The target was a YCII-related domain-containing protein: MFLFRLIPPRADFAQTMTDIEQHTMHLHMTYWQELLAAGRVVVYGPVADPEGVWGLGVLRAADRAEALAIAEDDPSVRAGVNTFEVLEIMGGTTG

The starting antibody Fv, numbered sequentially along each chain, was: VH: EVQLVESGGGLVQPGRSLRLSCTASGFTFSDYWMSWVRQAPGKGLEWVAEIRTEETNYHTEYAESVKGRFTISRDDSKSIVYLQMNSLRTEDTALYYCTRIPDKKRRPNSGGYLYMDVWGKGTTVTVSS VL: DIQMTQSPSSVSASVGDRVTITCRASQSVGDLLNWYQQKPGKAPKLLIYAASNLQSGVPSRFSGSGSGTDFTLTISSLQPEDFASYFCQQTLLYPYTFGGGTKVEME

Modelled complex:
């Protein structure tokens, strides 16, 4: 499994989005909804970090190369609104 | 000099297969995404397929009209891109271009601009009974 | 699919004319919009990437502008070699759709 962290362009992004950014984030949410429906996501959602809201995804991917391709196709990453991190979850336990 | 040279086109009957090749030279082939774009006679351009690099284990994407029938692949040691075209239909008749896509990022860990900076001259596929 | 609508479909013009071609996306594509030129019997050639960035070797009479859904390619003073078809392309979402093209032809 792989951690996907979506990094906003600024700490107050969730409160200060432009019209273009809001449209991009709508496409982003549709993309992740489709990944979830396809069984490729364990969980995704915004994280209420005191330093600013950011996005979390936990991906079911065979390897980092697959997780990277998913990250690269996120519309918010494609549009240059957000950056990302992809990290392997080592020895994770689910409940 | 950067060059893309397509081959393998021809006249085939519906339901048959063809394999197109694109030989690349003059650049570090393994660093670039590659794609196929087609143009039916007297018509506009249609994106067909892309293949990325080893970084994503050669991730591929396809136009819906060809998904399940066409397979893009590459051999970095030979600097060749392939398009295997199965179950050909008359609407697949077109001039097929091989294209190169630079992997230019806006910044590290970011998305990039995608554009086809080099095109081959194309190879013609005619599907007719 | 993001549909790309070009207008006009053709334009008749004379050398020296200012030519403006528009491209409209069915939804916002940000700045992920490219322009290509295609002369009869030739492969397309990249002119502009990311809405406004002129590709190396392309004459400065070509310019691109716009963002979101509305984009413009302008040829400030048409030259004889500019009689060709022009295509826009979005690269935000698969499939990377092209506009239907605009043919610029001699009056």
């Amino acid at each position: 499994m792989f951690l996907f962290r979506l990094i906003p362009p600024r700490a107050d992004f969730a409160q200060t989005m432009t019209d273009i950014e809001q449209h991009t984030m709508h496409l982003h949410m549709t993309y992740w909804q489709e990944l979830l429906a396809a069984g490729r996501v364990v969980v995704y959602g915004p994280v209420a970090d005191p330093e600013g809201v950011w996005g979390l995804g936990v991906l079911r991917a065979a390897d980092r190369a697959e997780a990277l391709a998913i990250a690269e196709d996120d519309p918010s990453v494609r549009a240059g609104v957000n950056t990302f991190e992809v990290l392997e979850i080592m020895g994770g336990t689910t409940g | 000099e950067v060059q893309l040279v397509e081959s393998g086109g021809g006249l085939v009957q519906p339901g048959r297969s063809l394999r197109l090749s694109c030989t690349a030279s003059g650049f570090t082939f393994s660093d670039y995404w590659m794609s196929w774009v087609r143009q039916a006679p007297g018509k506009g351009l249609e994106w067909v397929a892309e293949i990325r690099t080893e970084e994503t284990n050669y991730h591929t994407e396809y136009a819906e009209s060809v998904k399940g029938r066409f397979t893009i692949s590459r051999d970095d040691s030979k600097s060749i891109v392939y398009l295997q075209m199965n179950s050909l239909r008359t609407e697949d008749t077109a001039l097929y271009y091989c294209t190169r896509i630079p992997d230019k990022k806006r910044r590290p860990n970011s998305g990039g601009y995608l554009y086809m900076d080099v095109w081959g001259k194309g190879t013609t596929v005619t599907v007719s009974s | 699919d993001i549909q790309m609508t070009q207008s006009p479909s053709s334009v008749s013009a004379s050398v020296g004319d200012r030519v403006t071609i528009t491209c409209r996306a069915s939804q916002s594509v940000g700045d992920l919009l490219n322009w290509y030129q295609q002369k009869p019997g030739k492969a397309p050639k990249l002119l502009i990437y990311a809405a406004s960035n002129l590709q190396s070797g392309v004459p400065s009479r070509f310019s691109g502008s716009g963002s979101g859904t509305d984009f413009t390619l302008t040829i400030s003073s048409l030259q004889p070699e500019d009689f060709a078809s022009y295509f826009c392309q979005q690269t935000l979402l698969y499939p990377y759709t092209f506009g239907g093209g605009t043919k610029v032809e001699m009056e």

Every structure here came from a model, and every effect on binding was predicted from those structures rather than measured.

## Step 1: Heavy-chain Arg107Trp and Gly112Tyr

In this binder, heavy-chain Arg107Trp with Gly112Tyr did not appreciably alter predicted binding. Within CDR-H3, tryptophan gave up the arginine's packing on target Thr83, while tyrosine reached target Glu72. Elsewhere, heavy-chain Lys105 lost its salt bridge to that glutamate. Gains and losses may have cancelled, and the starting design remained the incumbent.

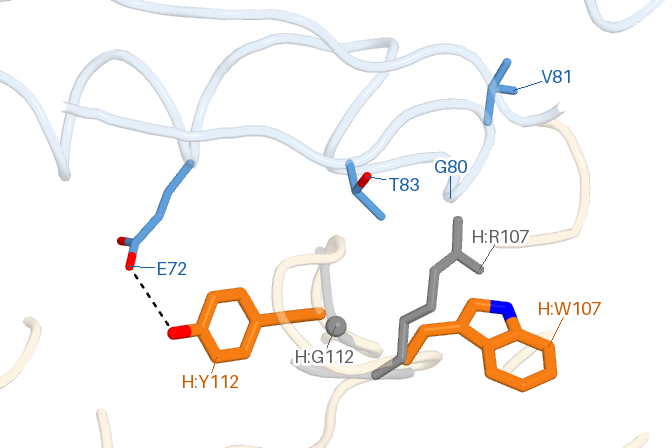
Heavy-chain Arg107Trp and Gly112Tyr, with old side chains in gray, new ones in orange, and target Glu72, Gly80, Val81 and Thr83 in blue. Dashes in these pictures mark polar contacts in a single prediction; the description keeps to bonds found in a majority of the models.

## Step 2: Light-chain Gln27Tyr

Light-chain Gln27Tyr strengthened modelled binding to the target. The CDR-L1 glutamine had only grazed target His23 and Leu27. Tyrosine packed against both, reached His26, and hydrogen-bonded to the His23 backbone. Its broad ring presumably covered this helix better, and the substitution was carried forward.

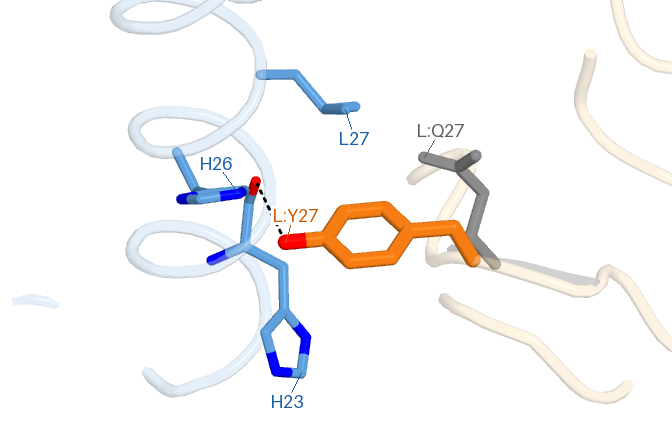
Light-chain Gln27Tyr beside target His23, His26 and Leu27.

## Step 3: Heavy-chain Arg106Gln and light-chain Leu93Val

Under heavy-chain Arg106Gln and light-chain Leu93Val, predicted binding was far worse. The CDR-H3 arginine had bonded to the backbone of target Arg78 and rested on Gly80, while the CDR-L3 leucine had covered target Leu27 and Pro75. The variant could not be placed reliably, so no new contacts explained the drop, and neither substitution was kept.

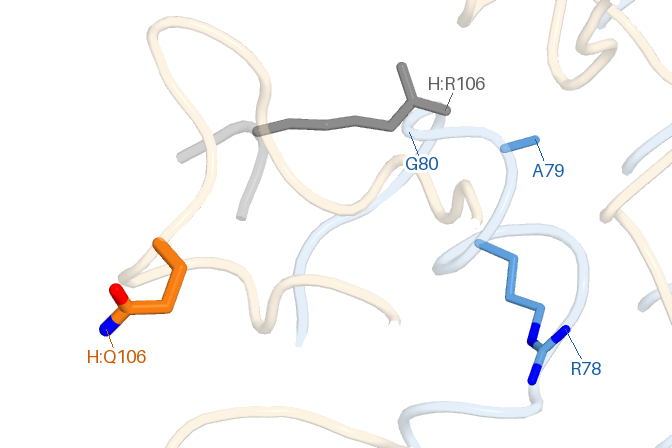
Heavy-chain Arg106Gln laid onto the earlier design's pose, near target Arg78, Ala79 and Gly80.

## Step 4: Heavy-chain Tyr113Gly

The binder bearing heavy-chain Tyr113Gly was expected to engage the target about as tightly as the incumbent did. The CDR-H3 tyrosine had made no lasting contact, whereas glycine formed a backbone-to-backbone hydrogen bond with target Arg78. The pose shifted, bringing heavy-chain Trp33 onto target Glu72 but costing heavy-chain Arg106 and Arg107 their contacts. It looked like an even trade, and the incumbent stayed.

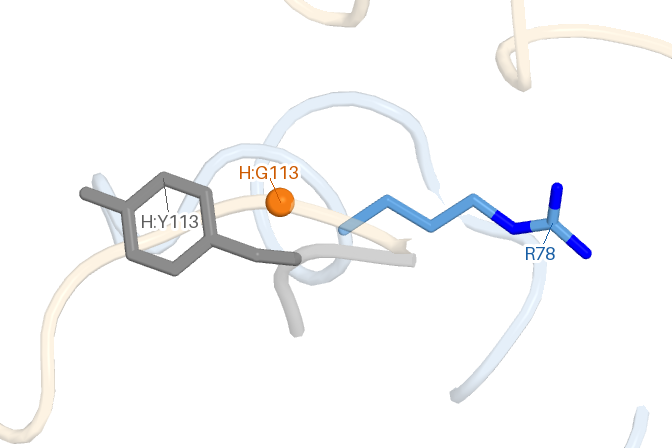
Heavy-chain Tyr113Gly near target Arg78, with the old binder laid onto the new pose.

## Step 5: Heavy-chain Tyr113Gly and light-chain Leu93Arg

Heavy-chain Tyr113Gly with light-chain Leu93Arg probably improved binding, and the computed gain was large. Glycine again bonded to the backbone of target Arg78 in a shifted pose. Light-chain position 93 exchanged packing on target Leu27 and Pro75 for a salt bridge with Glu34. Since glycine alone had been neutral, the comparison pointed to the arginine, although it may have needed the glycine alongside it. Both entered the incumbent.

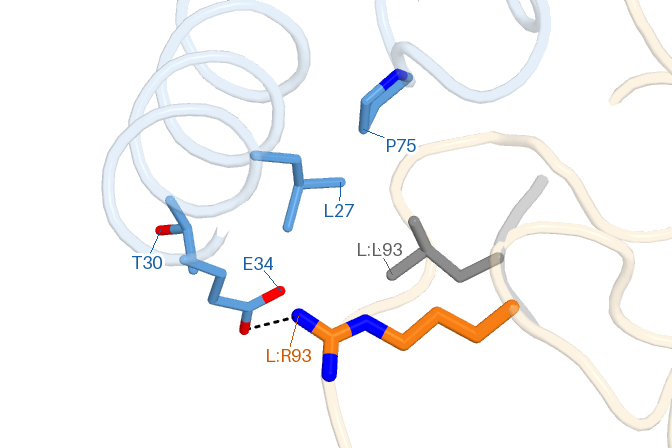
Light-chain Leu93Arg among target Leu27, Thr30, Glu34 and Pro75.

## Step 6: Light-chain Leu32Tyr

In our computational screen, light-chain Leu32Tyr was predicted to weaken binding severely. The CDR-L1 leucine had sat against target Arg78 and Ala79, but tyrosine lay on Leu27 and Pro75, bonding to the proline's backbone. Heavy-chain Gly113 and light-chain Thr91 lost their hydrogen bonds to target Arg78, while heavy-chain Gly111 and Gly112 gained bonds to target Ala79. The larger ring apparently disturbed the fit around Arg78, and leucine stayed.

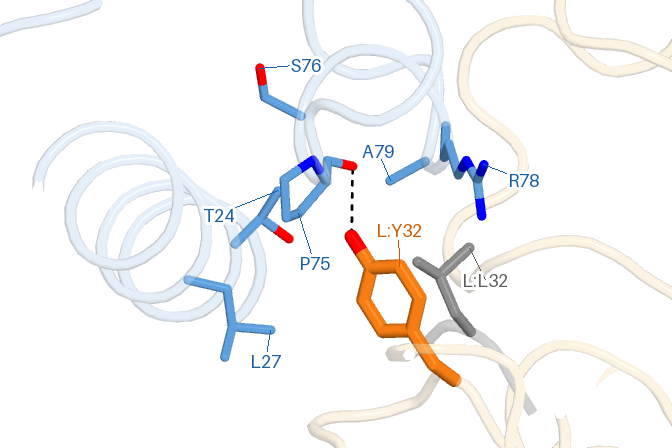
Light-chain Leu32Tyr with target Leu27, Pro75, Arg78 and Ala79.

## Step 7: Heavy-chain Arg52Leu and light-chain Gly30Leu

In this binder, heavy-chain Arg52Leu with light-chain Gly30Leu sharply reduced predicted binding. The CDR-H2 arginine had formed salt bridges with target Glu72 and Asp73 and bonded to the Ala69 backbone, none of which a leucine side chain could do. The new CDR-L1 leucine did add packing on target His23, Thr24 and Leu27. Losing the arginine seemed the likelier cause, though it was not tested alone. The pair was dropped.

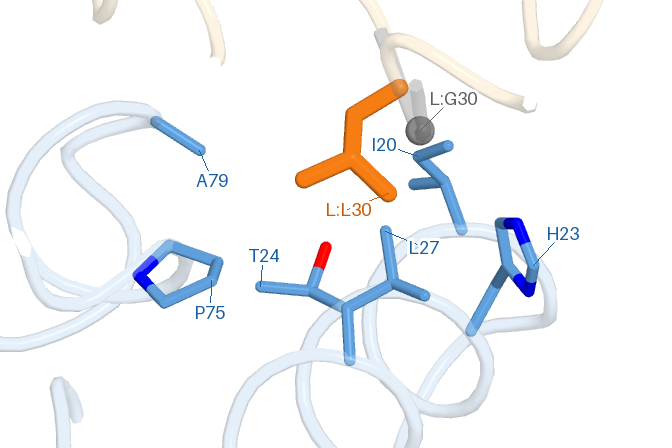
Light-chain Gly30Leu near target His23, Thr24 and Leu27.

## Step 8: Heavy-chain Thr56Gln and Leu114Tyr

Heavy-chain Thr56Gln with Leu114Tyr greatly weakened modelled binding to the target. The CDR-H2 threonine had nestled against target Leu68 and Ala69, and the CDR-H3 leucine against target Arg78. Both replacements were larger and may have crowded these sites, but no trustworthy pose emerged to check that idea. The incumbent stood.

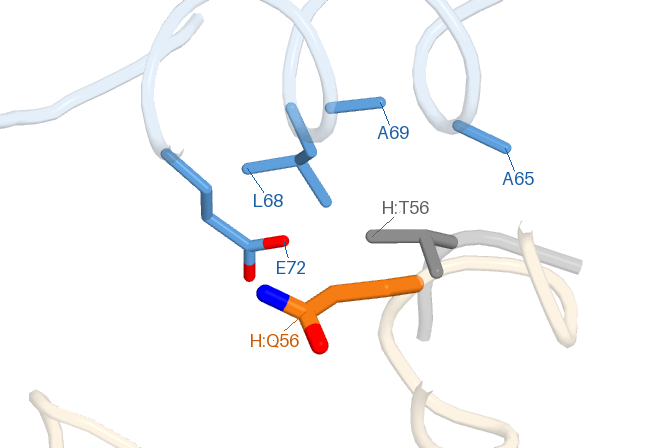
Heavy-chain Thr56Gln laid onto the earlier design's pose, beside target Ala65, Leu68, Ala69 and Glu72.

## Step 9: Light-chain Asp31Met

Under light-chain Asp31Met, predicted binding to the target was better. The CDR-L1 aspartate had scarcely reached target Ile20 and Ala79, whereas methionine packed against both. A flexible, nonpolar side chain plausibly suited this hydrophobic patch better than a short, charged one that prefers water. Methionine joined the incumbent.

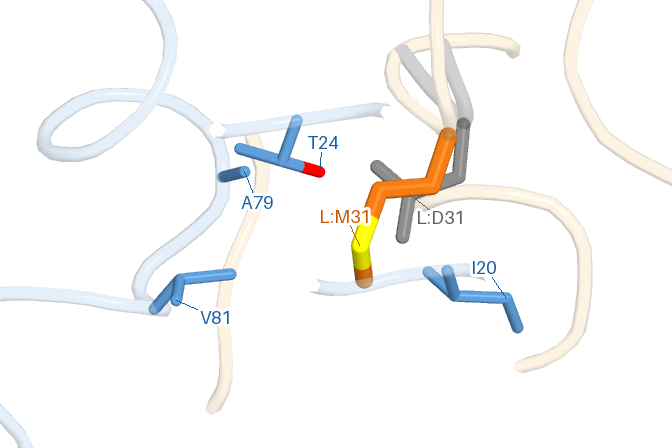
Light-chain Asp31Met with target Ile20, Thr24, Ala79 and Val81.

## Step 10: Light-chain Arg93Leu

The binder bearing light-chain Arg93Leu was expected to engage the target less tightly than the incumbent did. This reversion removed the salt bridge to target Glu34, and leucine found no stable contact in return. Light-chain Tyr96 also lost its hydrogen bond to target Arg78. Made on its own, the substitution supported the value of the arginine, which was retained.

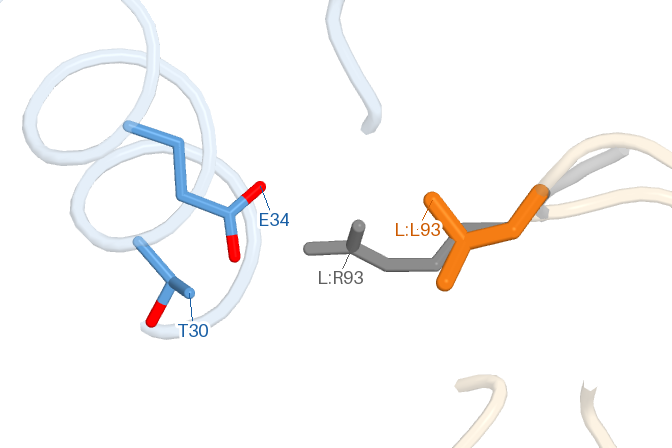
Light-chain Arg93Leu near target Thr30 and Glu34.

## Step 11: Heavy-chain Gly113Thr

Heavy-chain Gly113Thr probably impaired binding, with a large computed loss. Threonine still bonded to the backbone of target Arg78, but the backbone-to-backbone pairing was gone. Heavy-chain Lys105 stopped packing on target Glu72 and Phe84, while heavy-chain Asn109 moved onto the latter. In the incumbent's shifted pose, CDR-H3 may have relied on glycine's small size or flexibility. Glycine stayed.

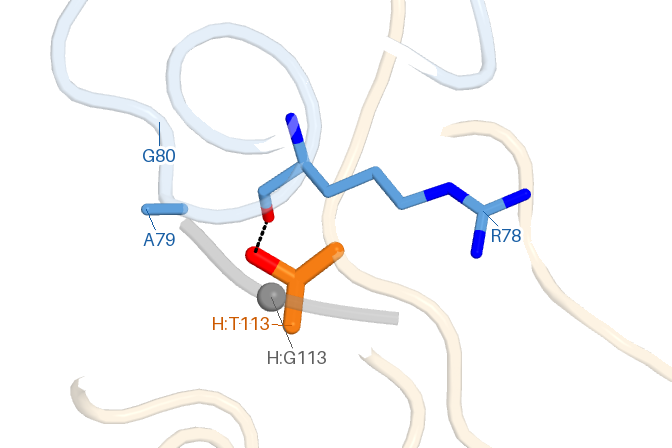
Heavy-chain Gly113Thr beside target Arg78, Ala79 and Gly80.

## Step 12: Heavy-chain Asn57Val and light-chain Tyr94Asp

In our computational screen, heavy-chain Asn57Val with light-chain Tyr94Asp was predicted to leave binding about the same. Valine gave CDR-H2 firmer contact with target Ala65, while aspartate surrendered the CDR-L3 tyrosine's packing and hydrogen bond on target Arg78. Light-chain Leu92 and Tyr96 picked up contacts with that arginine, perhaps compensating. Neither substitution was adopted.

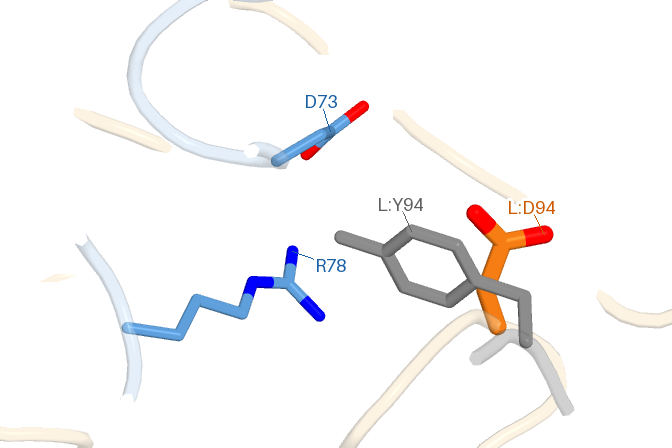
Light-chain Tyr94Asp with target Asp73 and Arg78.

## Step 13: Heavy-chain Lys105His

In this binder, heavy-chain Lys105His left predicted binding essentially unaltered. The CDR-H3 lysine had lain across target Leu68, Glu72 and Phe84, forming a salt bridge with the glutamate. Histidine kept only the Phe84 contact, suggesting that this particular bridge contributed little. The incumbent kept its lysine.

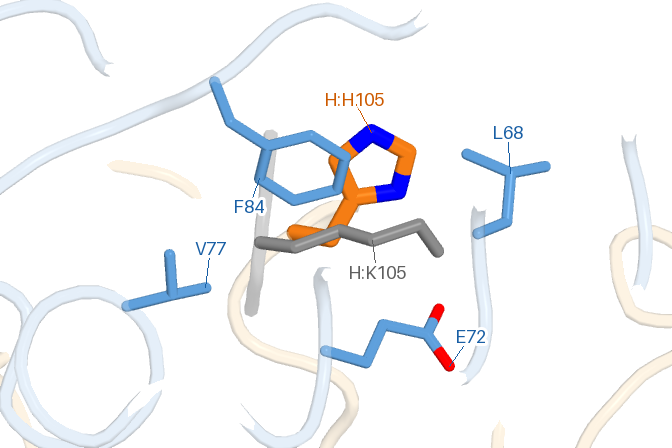
Heavy-chain Lys105His among target Leu68, Glu72, Val77 and Phe84.

## Step 14: Heavy-chain Asp103Lys and light-chain Val29Asn

Heavy-chain Asp103Lys with light-chain Val29Asn weakened modelled binding to the target. The CDR-H3 substitution removed a negative charge near target Glu72, yet the lysine hardly touched that glutamate. In CDR-L1, both valine and asparagine merely brushed target Leu27. Heavy-chain Lys105 lost hold of target Glu72 and Phe84, hinting at a loop rearrangement, but the cause remained unclear. The pair was discarded.

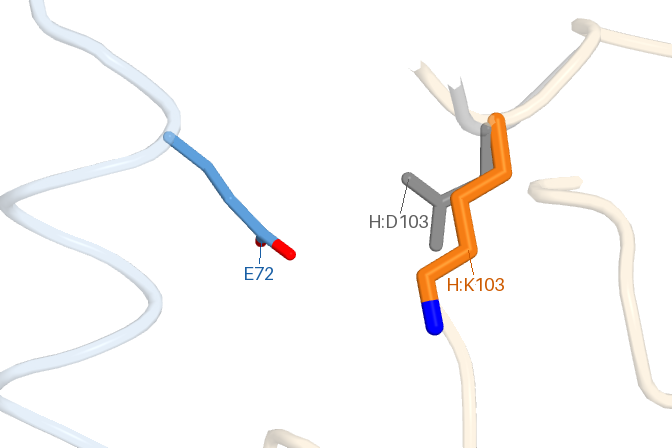
Heavy-chain Asp103Lys near target Glu72.

## Step 15: Heavy-chain Arg106Gly and light-chain Ser28Glu

Under heavy-chain Arg106Gly and light-chain Ser28Glu, predicted binding was worse. Neither arginine nor glycine made a persistent contact from CDR-H3. The CDR-L1 serine had packed against and hydrogen-bonded to target His23, which the longer glutamate only skimmed. That loss may have mattered, though glycine could also have loosened CDR-H3, where Lys105 let go of target Glu72. Neither substitution was kept.

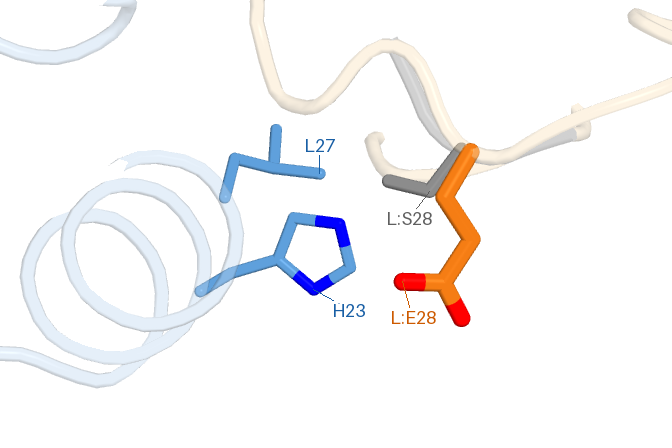
Light-chain Ser28Glu beside target His23 and Leu27.

## Step 16: Heavy-chain Glu55Arg and Gly113Leu

The binder bearing heavy-chain Glu55Arg and Gly113Leu was expected to engage the target far less tightly than the incumbent did. In CDR-H2, a salt bridge to target Arg64 gave way to one with Glu72. Leucine packed on target Ala79 but lost the glycine's backbone bond to Arg78, and the pose moved. The result echoed heavy-chain Gly113Thr, although either substitution could have contributed. The incumbent held.

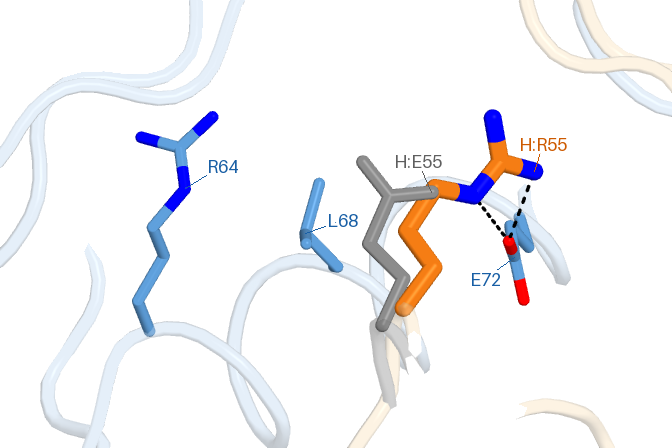
Heavy-chain Glu55Arg with target Arg64, Leu68 and Glu72.

## Step 17: Heavy-chain Thr56Trp and Gly113Glu

Heavy-chain Thr56Trp with Gly113Glu probably impaired binding, and by a wide computed margin. A bulky ring replaced the threonine against target Leu68 and Ala69, and a charged residue replaced the glycine paired with target Arg78. Crowding was plausible, but the modelled placement was too uncertain to reveal contacts. Both were dropped.

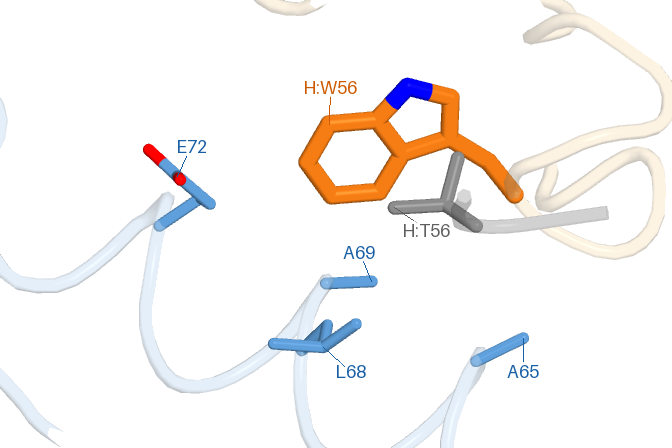
Heavy-chain Thr56Trp laid onto the earlier design's pose, near target Ala65, Leu68, Ala69 and Glu72.

## What the predictions favored

The best design carried heavy-chain Tyr113Gly and light-chain Gln27Tyr, Asp31Met and Leu93Arg, and was predicted to bind far better than the start: VH: EVQLVESGGGLVQPGRSLRLSCTASGFTFSDYWMSWVRQAPGKGLEWVAEIRTEETNYHTEYAESVKGRFTISRDDSKSIVYLQMNSLRTEDTALYYCTRIPDKKRRPNSGGGLYMDVWGKGTTVTVSS VL: DIQMTQSPSSVSASVGDRVTITCRASYSVGMLLNWYQQKPGKAPKLLIYAASNLQSGVPSRFSGSGSGTDFTLTISSLQPEDFASYFCQQTLRYPYTFGGGTKVEME

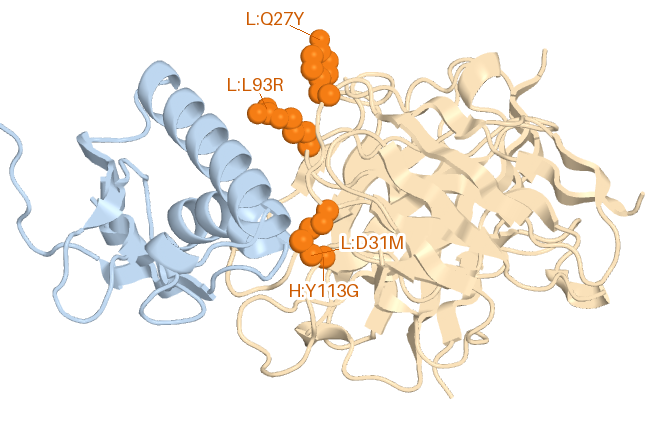
The final complex, with the target in pale blue, the binder in pale orange, and side chains that differ from the start as orange spheres.

The predictions favored a binder that closely surrounded target Arg78, using packing from heavy-chain Leu114 and light-chain Leu32 and hydrogen bonds from heavy-chain Gly113 and light-chain Thr91 and Tyr96. They also favored well-placed positive charges, with heavy-chain Arg52 facing target Glu72 and Asp73, and light-chain Arg93 facing target Glu34. Heavy-chain Lys105 and light-chain Tyr94 appeared more replaceable.

Along CDR-L1, the preference was for nonpolar Met31 against target Ile20 and Ala79 and, less certainly, small polar Ser28 against target His23. Aromatic light-chain Tyr27 helped when introduced, although it was not among the final model's steady contacts.

The clearest things to avoid were tyrosine at light-chain position 32, a return to leucine at light-chain position 93, and replacing heavy-chain Gly113 once the pose had shifted. Paired substitutions also cautioned against removing heavy-chain Arg52 or enlarging heavy-chain Thr56 and Leu114. Overall, the predictions favored matching chemistry at loosely engaged light-chain positions while preserving the close fit around target Arg78.